Nanobody variants against a gamma-butyrobetaine hydroxylase-like protein

The target is the gamma-butyrobetaine hydroxylase-like N-terminal domain-containing protein from Pseudomonadota.

Target sequence: MTQPPLRLRNSARDGWLMLEWADGAVSRIDHARLRAACPCAQCRAQRLRGRIVAAEQGVRLRDIRLQGYGVQLLFDDGHERGIYPWSYLRDEL

Starting nanobody, numbered sequentially along the chain: QLQLVESGGGLVQAGGSMRLSCAASRNVIDFYMGWHRQAPGKQRELVAKIFLENTYYADSVKGRFTISRDNTKNTVYLQMNSLKVEDTAVYYCAAFDMEEQEAYWGQGTQVTVSS

Computed backbone of the complex, before any changes:
């Protein structure tokens, strides 16, 4: 089970989320990439049906909610249901 | 940078009470503050959080646990009453700075509830 990062930083201005992990690794993930990779049931279903999930480069995080095993990311396009496990953020994005 | 240091954990018998403290290295009056816990072999879960006057509790602790804060001491508390064996976990303080858009975690304090 992946532990939370030591530090999580978000920049709405520049459109990225940064995570500093305990082993010294750093993840910097654009908001558009996060939106396109949303793991919620609806987005997973679209990808499983072979649909390309594209996000506008201007999409931004509106809110961030810590959930223990991961983080819920709420986007300014109204998409709010995605909870991103720490392992997903570190290993897949 | 913000540092969070938890204290107050230990061994307690079921039915007992315990208060955890989370000391912040600076003023956190405008932060979302919370407590998470992780039992052996389980995923870390949100237990309680507080922002200004608003509080939230997980269903498993509602009515037994109370989160509070003392802004003059930069400290957040978790009062745990009617403790059960399933409350055994490492308890972590967490903070989210709304202005700087940053999250921080403490190193945790062990709570062990024996029957």
């Amino acid at each position: 089970m992946t532990q939370p990062p030591l530090r999580l930083r978000n920049s709405a201005r520049d459109g990225w989320l940064m995570l500093e992990w305990a082993d010294g690794a750093v993840s910097r993930i654009d908001h558009a990439r996060l939106r396109a990779a949303c793991p919620c049931a609806q987005c997973r279903a679209q990808r499983l049906r072979g649909r390309i999930v594209a996000a506008e480069q201007g999409v931004r995080l509106r809110d961030i909610r810590l959930q223990g095993y991961g983080v819920q990311l709420l986007f300014d396009d109204g998409h709010e249901r995605g909870i991103y496990p720490w392992s997903y953020l570190r290993d897949e994005l | 940078q913000l540092q969070l240091v938890e204290s107050g954990g230990g061994l307690v018998q079921a039915g007992g009470s315990m208060r955890l403290s989370c000391a912040a290295s600076r003023n956190v009056i405008d932060f979302y503050m919370g407590w998470h816990r992780q039992a052996p072999g389980k995923q870390r879960e949100l237990v309680a959080k507080i922002f200004l006057e608003n509080t939230y509790y997980a269903d498993s602790v509602k009515g037994r646990f109370t989160i509070s804060r003392d802004n003059t001491k930069n400290t957040v508390y978790l009062q745990m009453n009617s403790l059960k064996v399933e409350d055994t976990a490492v308890y972590y303080c967490a903070a989210f700075d709304m202005e700087e858009q940053e999250a921080y975690w403490g190193q945790g304090t062990q709570v062990t509830v024996s029957s």

All structures and outcomes here are computed predictions, with no confirmation by experiment.

What happens when the binder goes from Q to G at position 101, in CDR3? Predicted binding is greatly reduced, so the starting design remains the reference, the best design so far. Q101 lies against target N10 and hydrogen bonds to it, including backbone to backbone, whereas the glycine variant cannot be placed reliably. Losing the side chain and loosening the backbone may both undermine this pairing.

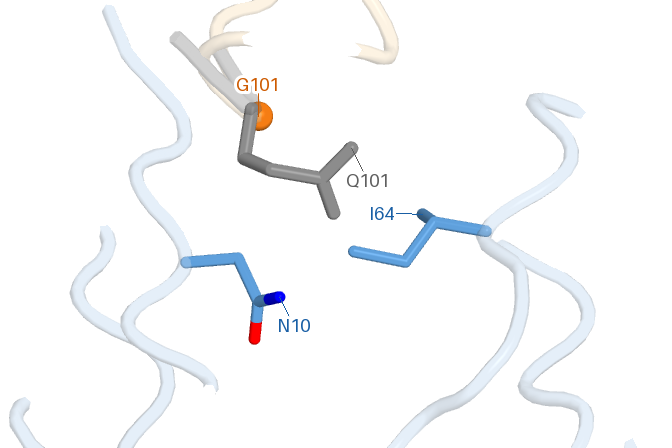
Q to G at position 101 near target N10 and I64, with the old side chain gray, the new one orange and target residues blue. Only one of the repeated predictions is pictured each time, with dashes for its possible hydrogen bonds; the text goes by what most predictions agree on, which may be fewer bonds.

How does the binder fare with A to K at position 103? The edit is predicted to destabilize the complex severely. A103, also in CDR3, pairs its backbone with target L8 and nestles against target L8 and L66. No dependable arrangement emerges with lysine, whose long, charged side chain probably fits badly against these leucines.

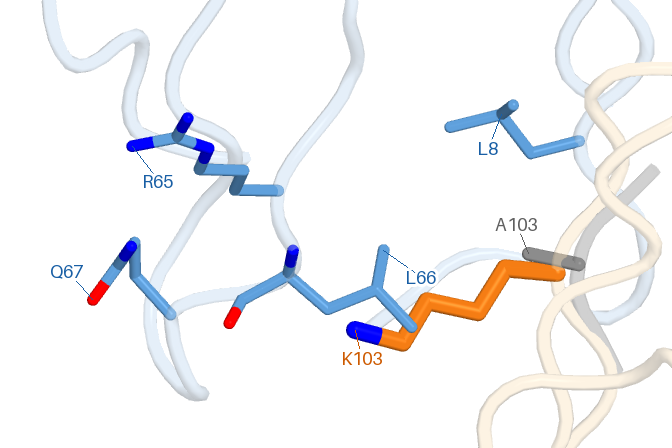
A to K at position 103, overlaid on the reference pose, with target L8, R65, L66 and Q67.

What about an uncharged replacement, A to Q at position 103? Predicted binding is again sharply reduced, and the binder's placement is uncertain. Since glutamine is neutral, the likely trouble beside target L8 and L66 is size or polarity, and not charge alone.

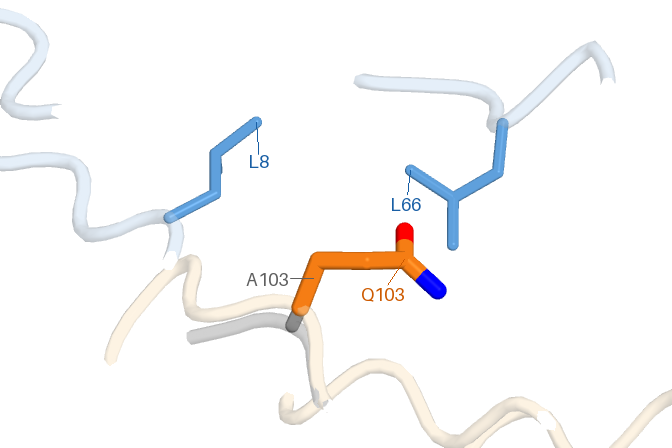
A to Q at position 103, overlaid on the reference pose, with target L8 and L66.

What follows from E to R at position 102, the neighboring CDR3 residue? This is predicted to impair binding heavily. E102 forms a salt bridge with target R7 and rests against target R9, while the variant has no trustworthy pose. A long, positive side chain plausibly crowds and repels those arginines.

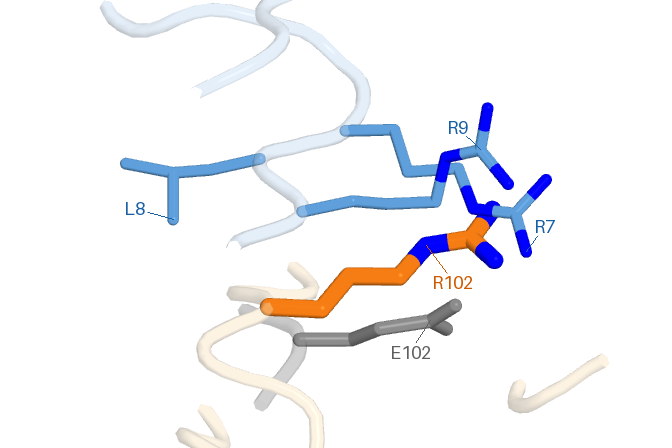
E to R at position 102, overlaid on the reference pose, with target R7, L8 and R9.

How does an aromatic edit, E to W at position 102, compare with the reference? It is predicted to destabilize the complex greatly. Tryptophan cannot form the salt bridge to target R7, and its bulk may be hard to accommodate, though the pose is too uncertain to show what matters.

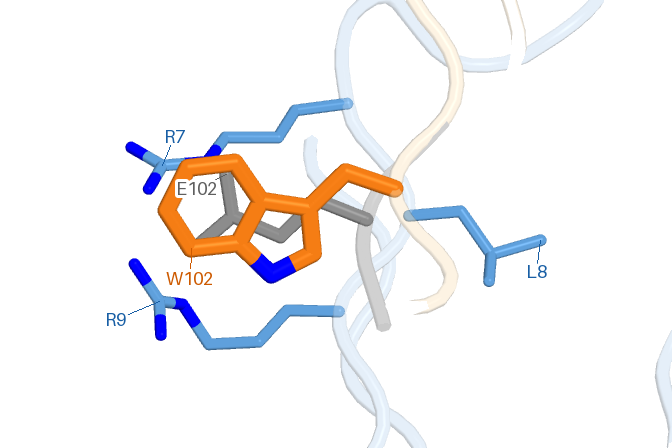
E to W at position 102, beside target R7, L8 and R9.

And E to Y at position 102? Predicted binding is steeply reduced, with no settled placement. Aromatic rings can stack on arginine, but the site by target R7 and R9 seems to disfavor large side chains.

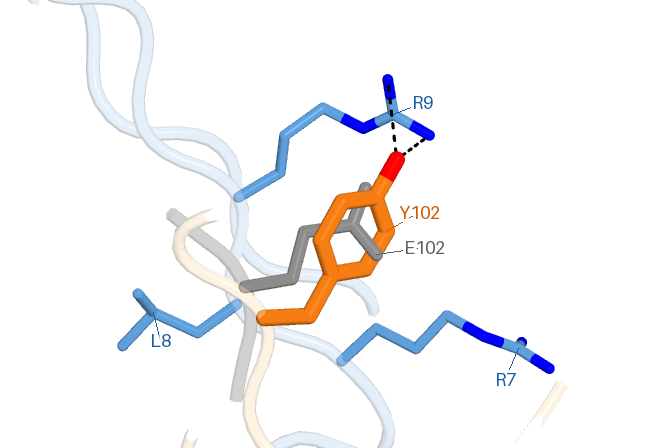
E to Y at position 102, beside target R7, L8 and R9.

What does F to Y at position 51, in the binder's CDR2, do? Predicted binding is improved, and this variant becomes the reference. The edit adds a hydroxyl to the ring, but neither residue keeps in contact with the target, so the contacts do not explain the gain.

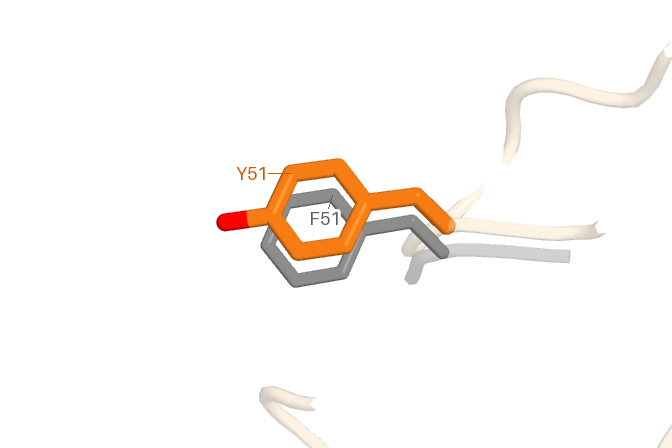
F to Y at position 51, with no target residue near enough to draw.

With Y51 carried forward, what comes of A to R at position 103? It is predicted to impair binding severely. Alanine's close fit against target L8 and L66 gives way to an unresolved pose. Like lysine and glutamine, arginine is probably too long and polar for this spot.

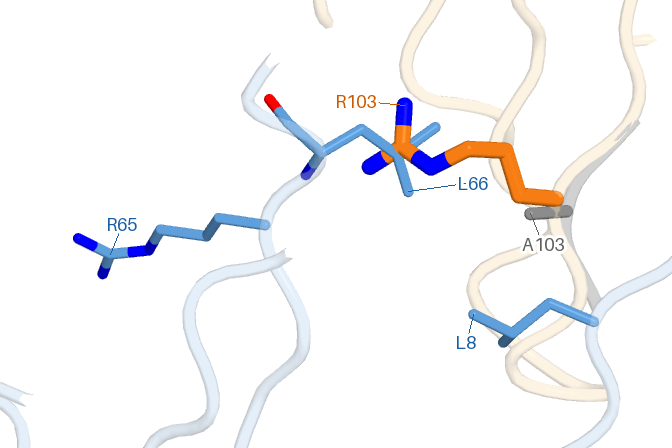
A to R at position 103, overlaid on the reference pose, with target L8, R65 and L66.

What if the binder's acid is shortened, E to D at position 102? Predicted binding is reduced. D102 keeps the salt bridge to target R7 and the contact with target R9, and binder Y104 gains a hydrogen bond to R7. These contacts do not account for the decline, but negative charge alone is evidently not enough.

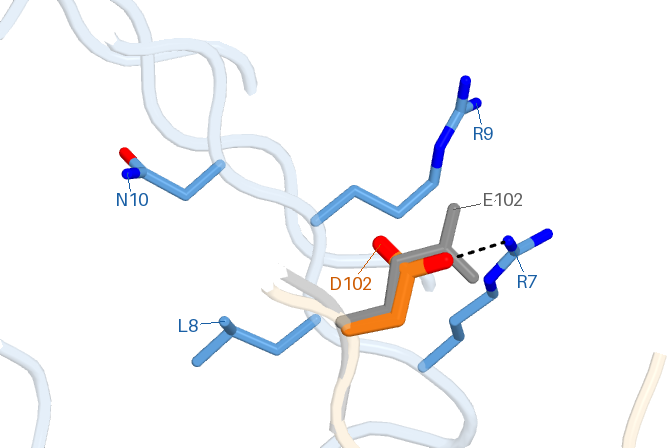
E to D at position 102, with target R7, L8, R9 and N10.

How does the complex respond to F to V at position 96, in CDR3? The edit is predicted to destabilize it. F96 leans on target I64, and V96 touches both I64 and L66. Binder Q101 loses its hydrogen bonds to target N10, instead meeting target D63 and bonding to the backbone of I64. Binder A103 stops packing against target L8, while binder Y104 settles against target R7. The smaller side chain seems to shift CDR3 at the expense of its fit along the L8 to N10 strand.

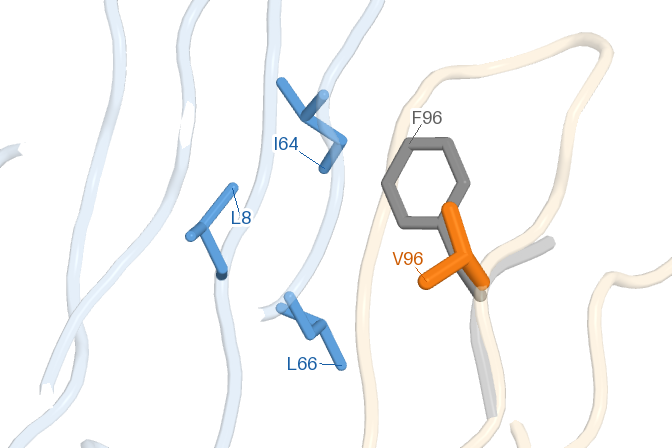
F to V at position 96, with target L8, I64 and L66.

What does E to W at position 102 do in a binder that carries Y51? Predicted binding is greatly reduced, as before. The contacts with target R7 and R9 are replaced by no reliable arrangement, so Y51 does not appear to make the large ring tolerable.

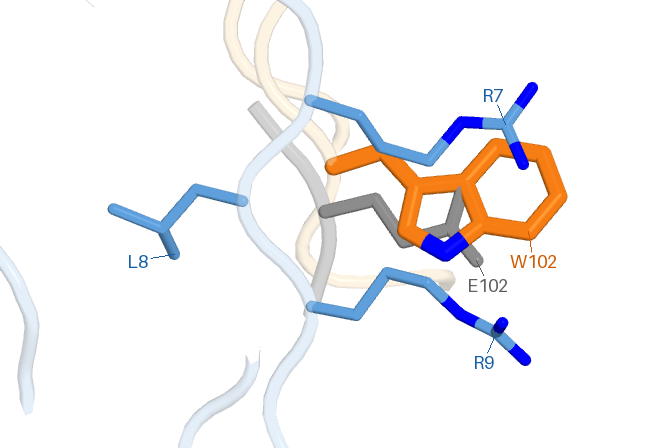
E to W at position 102, shown with target R7, L8 and R9.

What is the effect of N to D at position 54, in CDR2? It is predicted to improve binding, and D54 joins Y51 in the reference. An amide becomes a negatively charged carboxylate, yet neither touches the target consistently, which leaves the reason open.

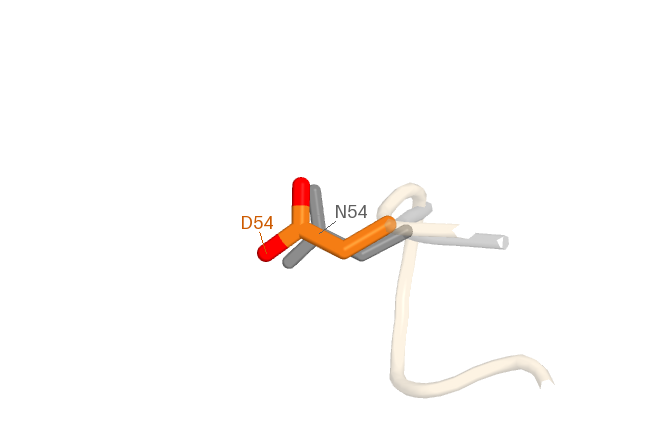
N to D at position 54, with no target residue near enough to draw.

Against this reference, how does E to R at position 102 fare? Once more it is predicted to destabilize the complex strongly. E102 lies against target R7 and R9 and pairs its charge with R7, whereas the arginine variant finds no clear position. Crowding and repulsion remain the likely causes.

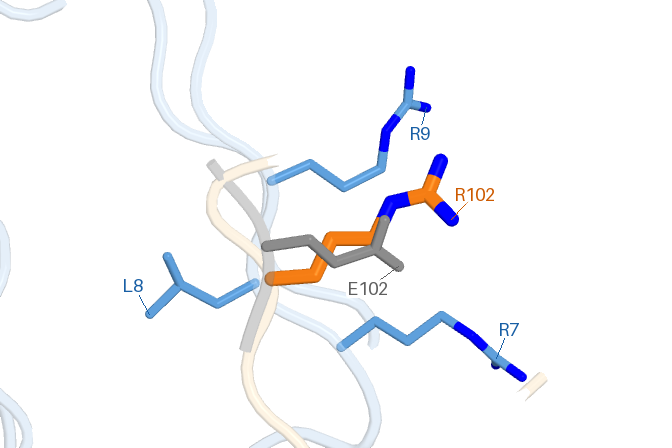
E to R at position 102, shown with target R7, L8 and R9.

What results from M to K at position 98, in CDR3? Predicted binding is greatly improved, and K98 enters the reference. M98 has no lasting contact with the target, and K98 only grazes target D63. However, binder Y32 now rests on D63 and hydrogen bonds to it, while hydrogen bonds from binder H36 to the target G68 backbone and from binder R44 to target Q3 disappear. A positive charge near the acidic D63, together with the newly engaged tyrosine, may outweigh those losses.

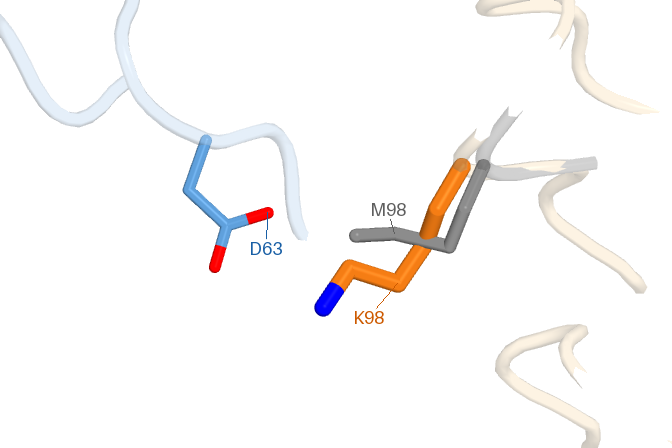
M to K at position 98, beside target D63.

Where does E to S at position 102 leave the binder? Predicted binding is essentially unchanged, and the reference keeps E102. Serine gives up the salt bridge to target R7 and merely brushes target L8 and R9. The bridge thus looks dispensable, at least in this background, which suggests that the large replacements suffer more from what they add than from what they remove.

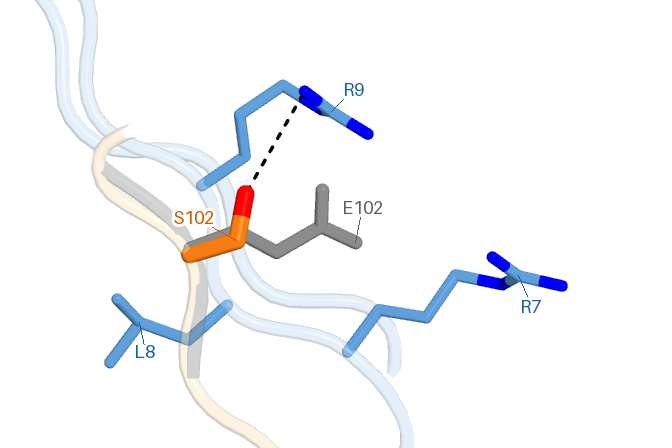
E to S at position 102, with target R7, L8 and R9.

What happens with Y to M at position 32, in CDR1? The edit is predicted to impair binding. Tyrosine's hydrogen bond and packing with target D63 vanish, and methionine makes no steady contact in their place. Binder K98 gains a salt bridge to D63, and binder H36 and R44 regain their hydrogen bonds to target G68 and Q3, but these apparently do not make up for the tyrosine.

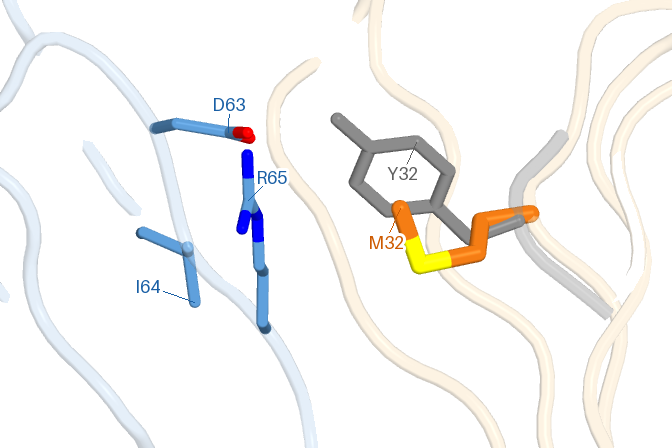
Y to M at position 32, with target D63, I64 and R65.

How does A to R at position 95, at the base of CDR3, turn out? Predicted binding is sharply reduced, so the reference stands. Either residue only skims target L66. Binder H36 even gains a hydrogen bond to the target G68 backbone, and binder W105 gains contact with target L6 and R7, so the contacts leave the loss unexplained. Arginine may simply be too large for the foot of the loop.

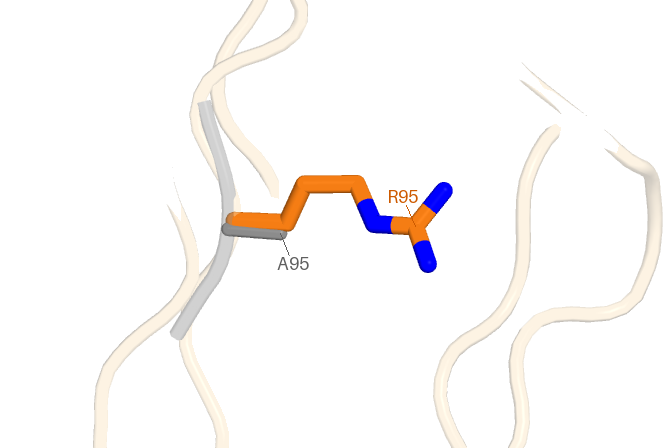
A to R at position 95, with no target residue drawn.

The best design combines F to Y at position 51, N to D at position 54 and M to K at position 98. Its predicted binding is greatly improved over the start, and its interface is modelled with confidence.

Final sequence: QLQLVESGGGLVQAGGSMRLSCAASRNVIDFYMGWHRQAPGKQRELVAKIYLEDTYYADSVKGRFTISRDNTKNTVYLQMNSLKVEDTAVYYCAAFDKEEQEAYWGQGTQVTVSS

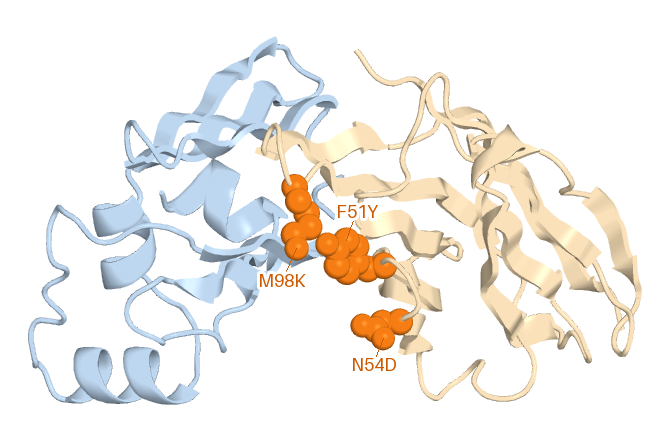
The whole final complex, with the target pale blue, the binder pale orange and the side chains that differ from the start as orange spheres.

The predictions favor a binder whose CDR3 pairs backbone to backbone with the target strand at L8 and N10. That means glutamine at 101 facing target N10, a small nonpolar alanine at 103 against target L8 and L66, and phenylalanine at 96 on target I64. Position 102, beside target R7 and R9, accepts glutamate or serine. Near target D63, tyrosine at 32 and lysine at 98 are preferred, while binder Y51 and D54 help without steady contact.

The framework, untested by these edits, completes the modelled interface. Binder W105 sits against target P4, P5, L66 and W86, and binder H36, Q38, Q43, R44 and L46 meet the target's N-terminus and its L66 to Y69 stretch. The predictions disfavor glycine at 101, long polar side chains at 103, arginine, aromatics or aspartate at 102, valine at 96, methionine at 32 and arginine at 95.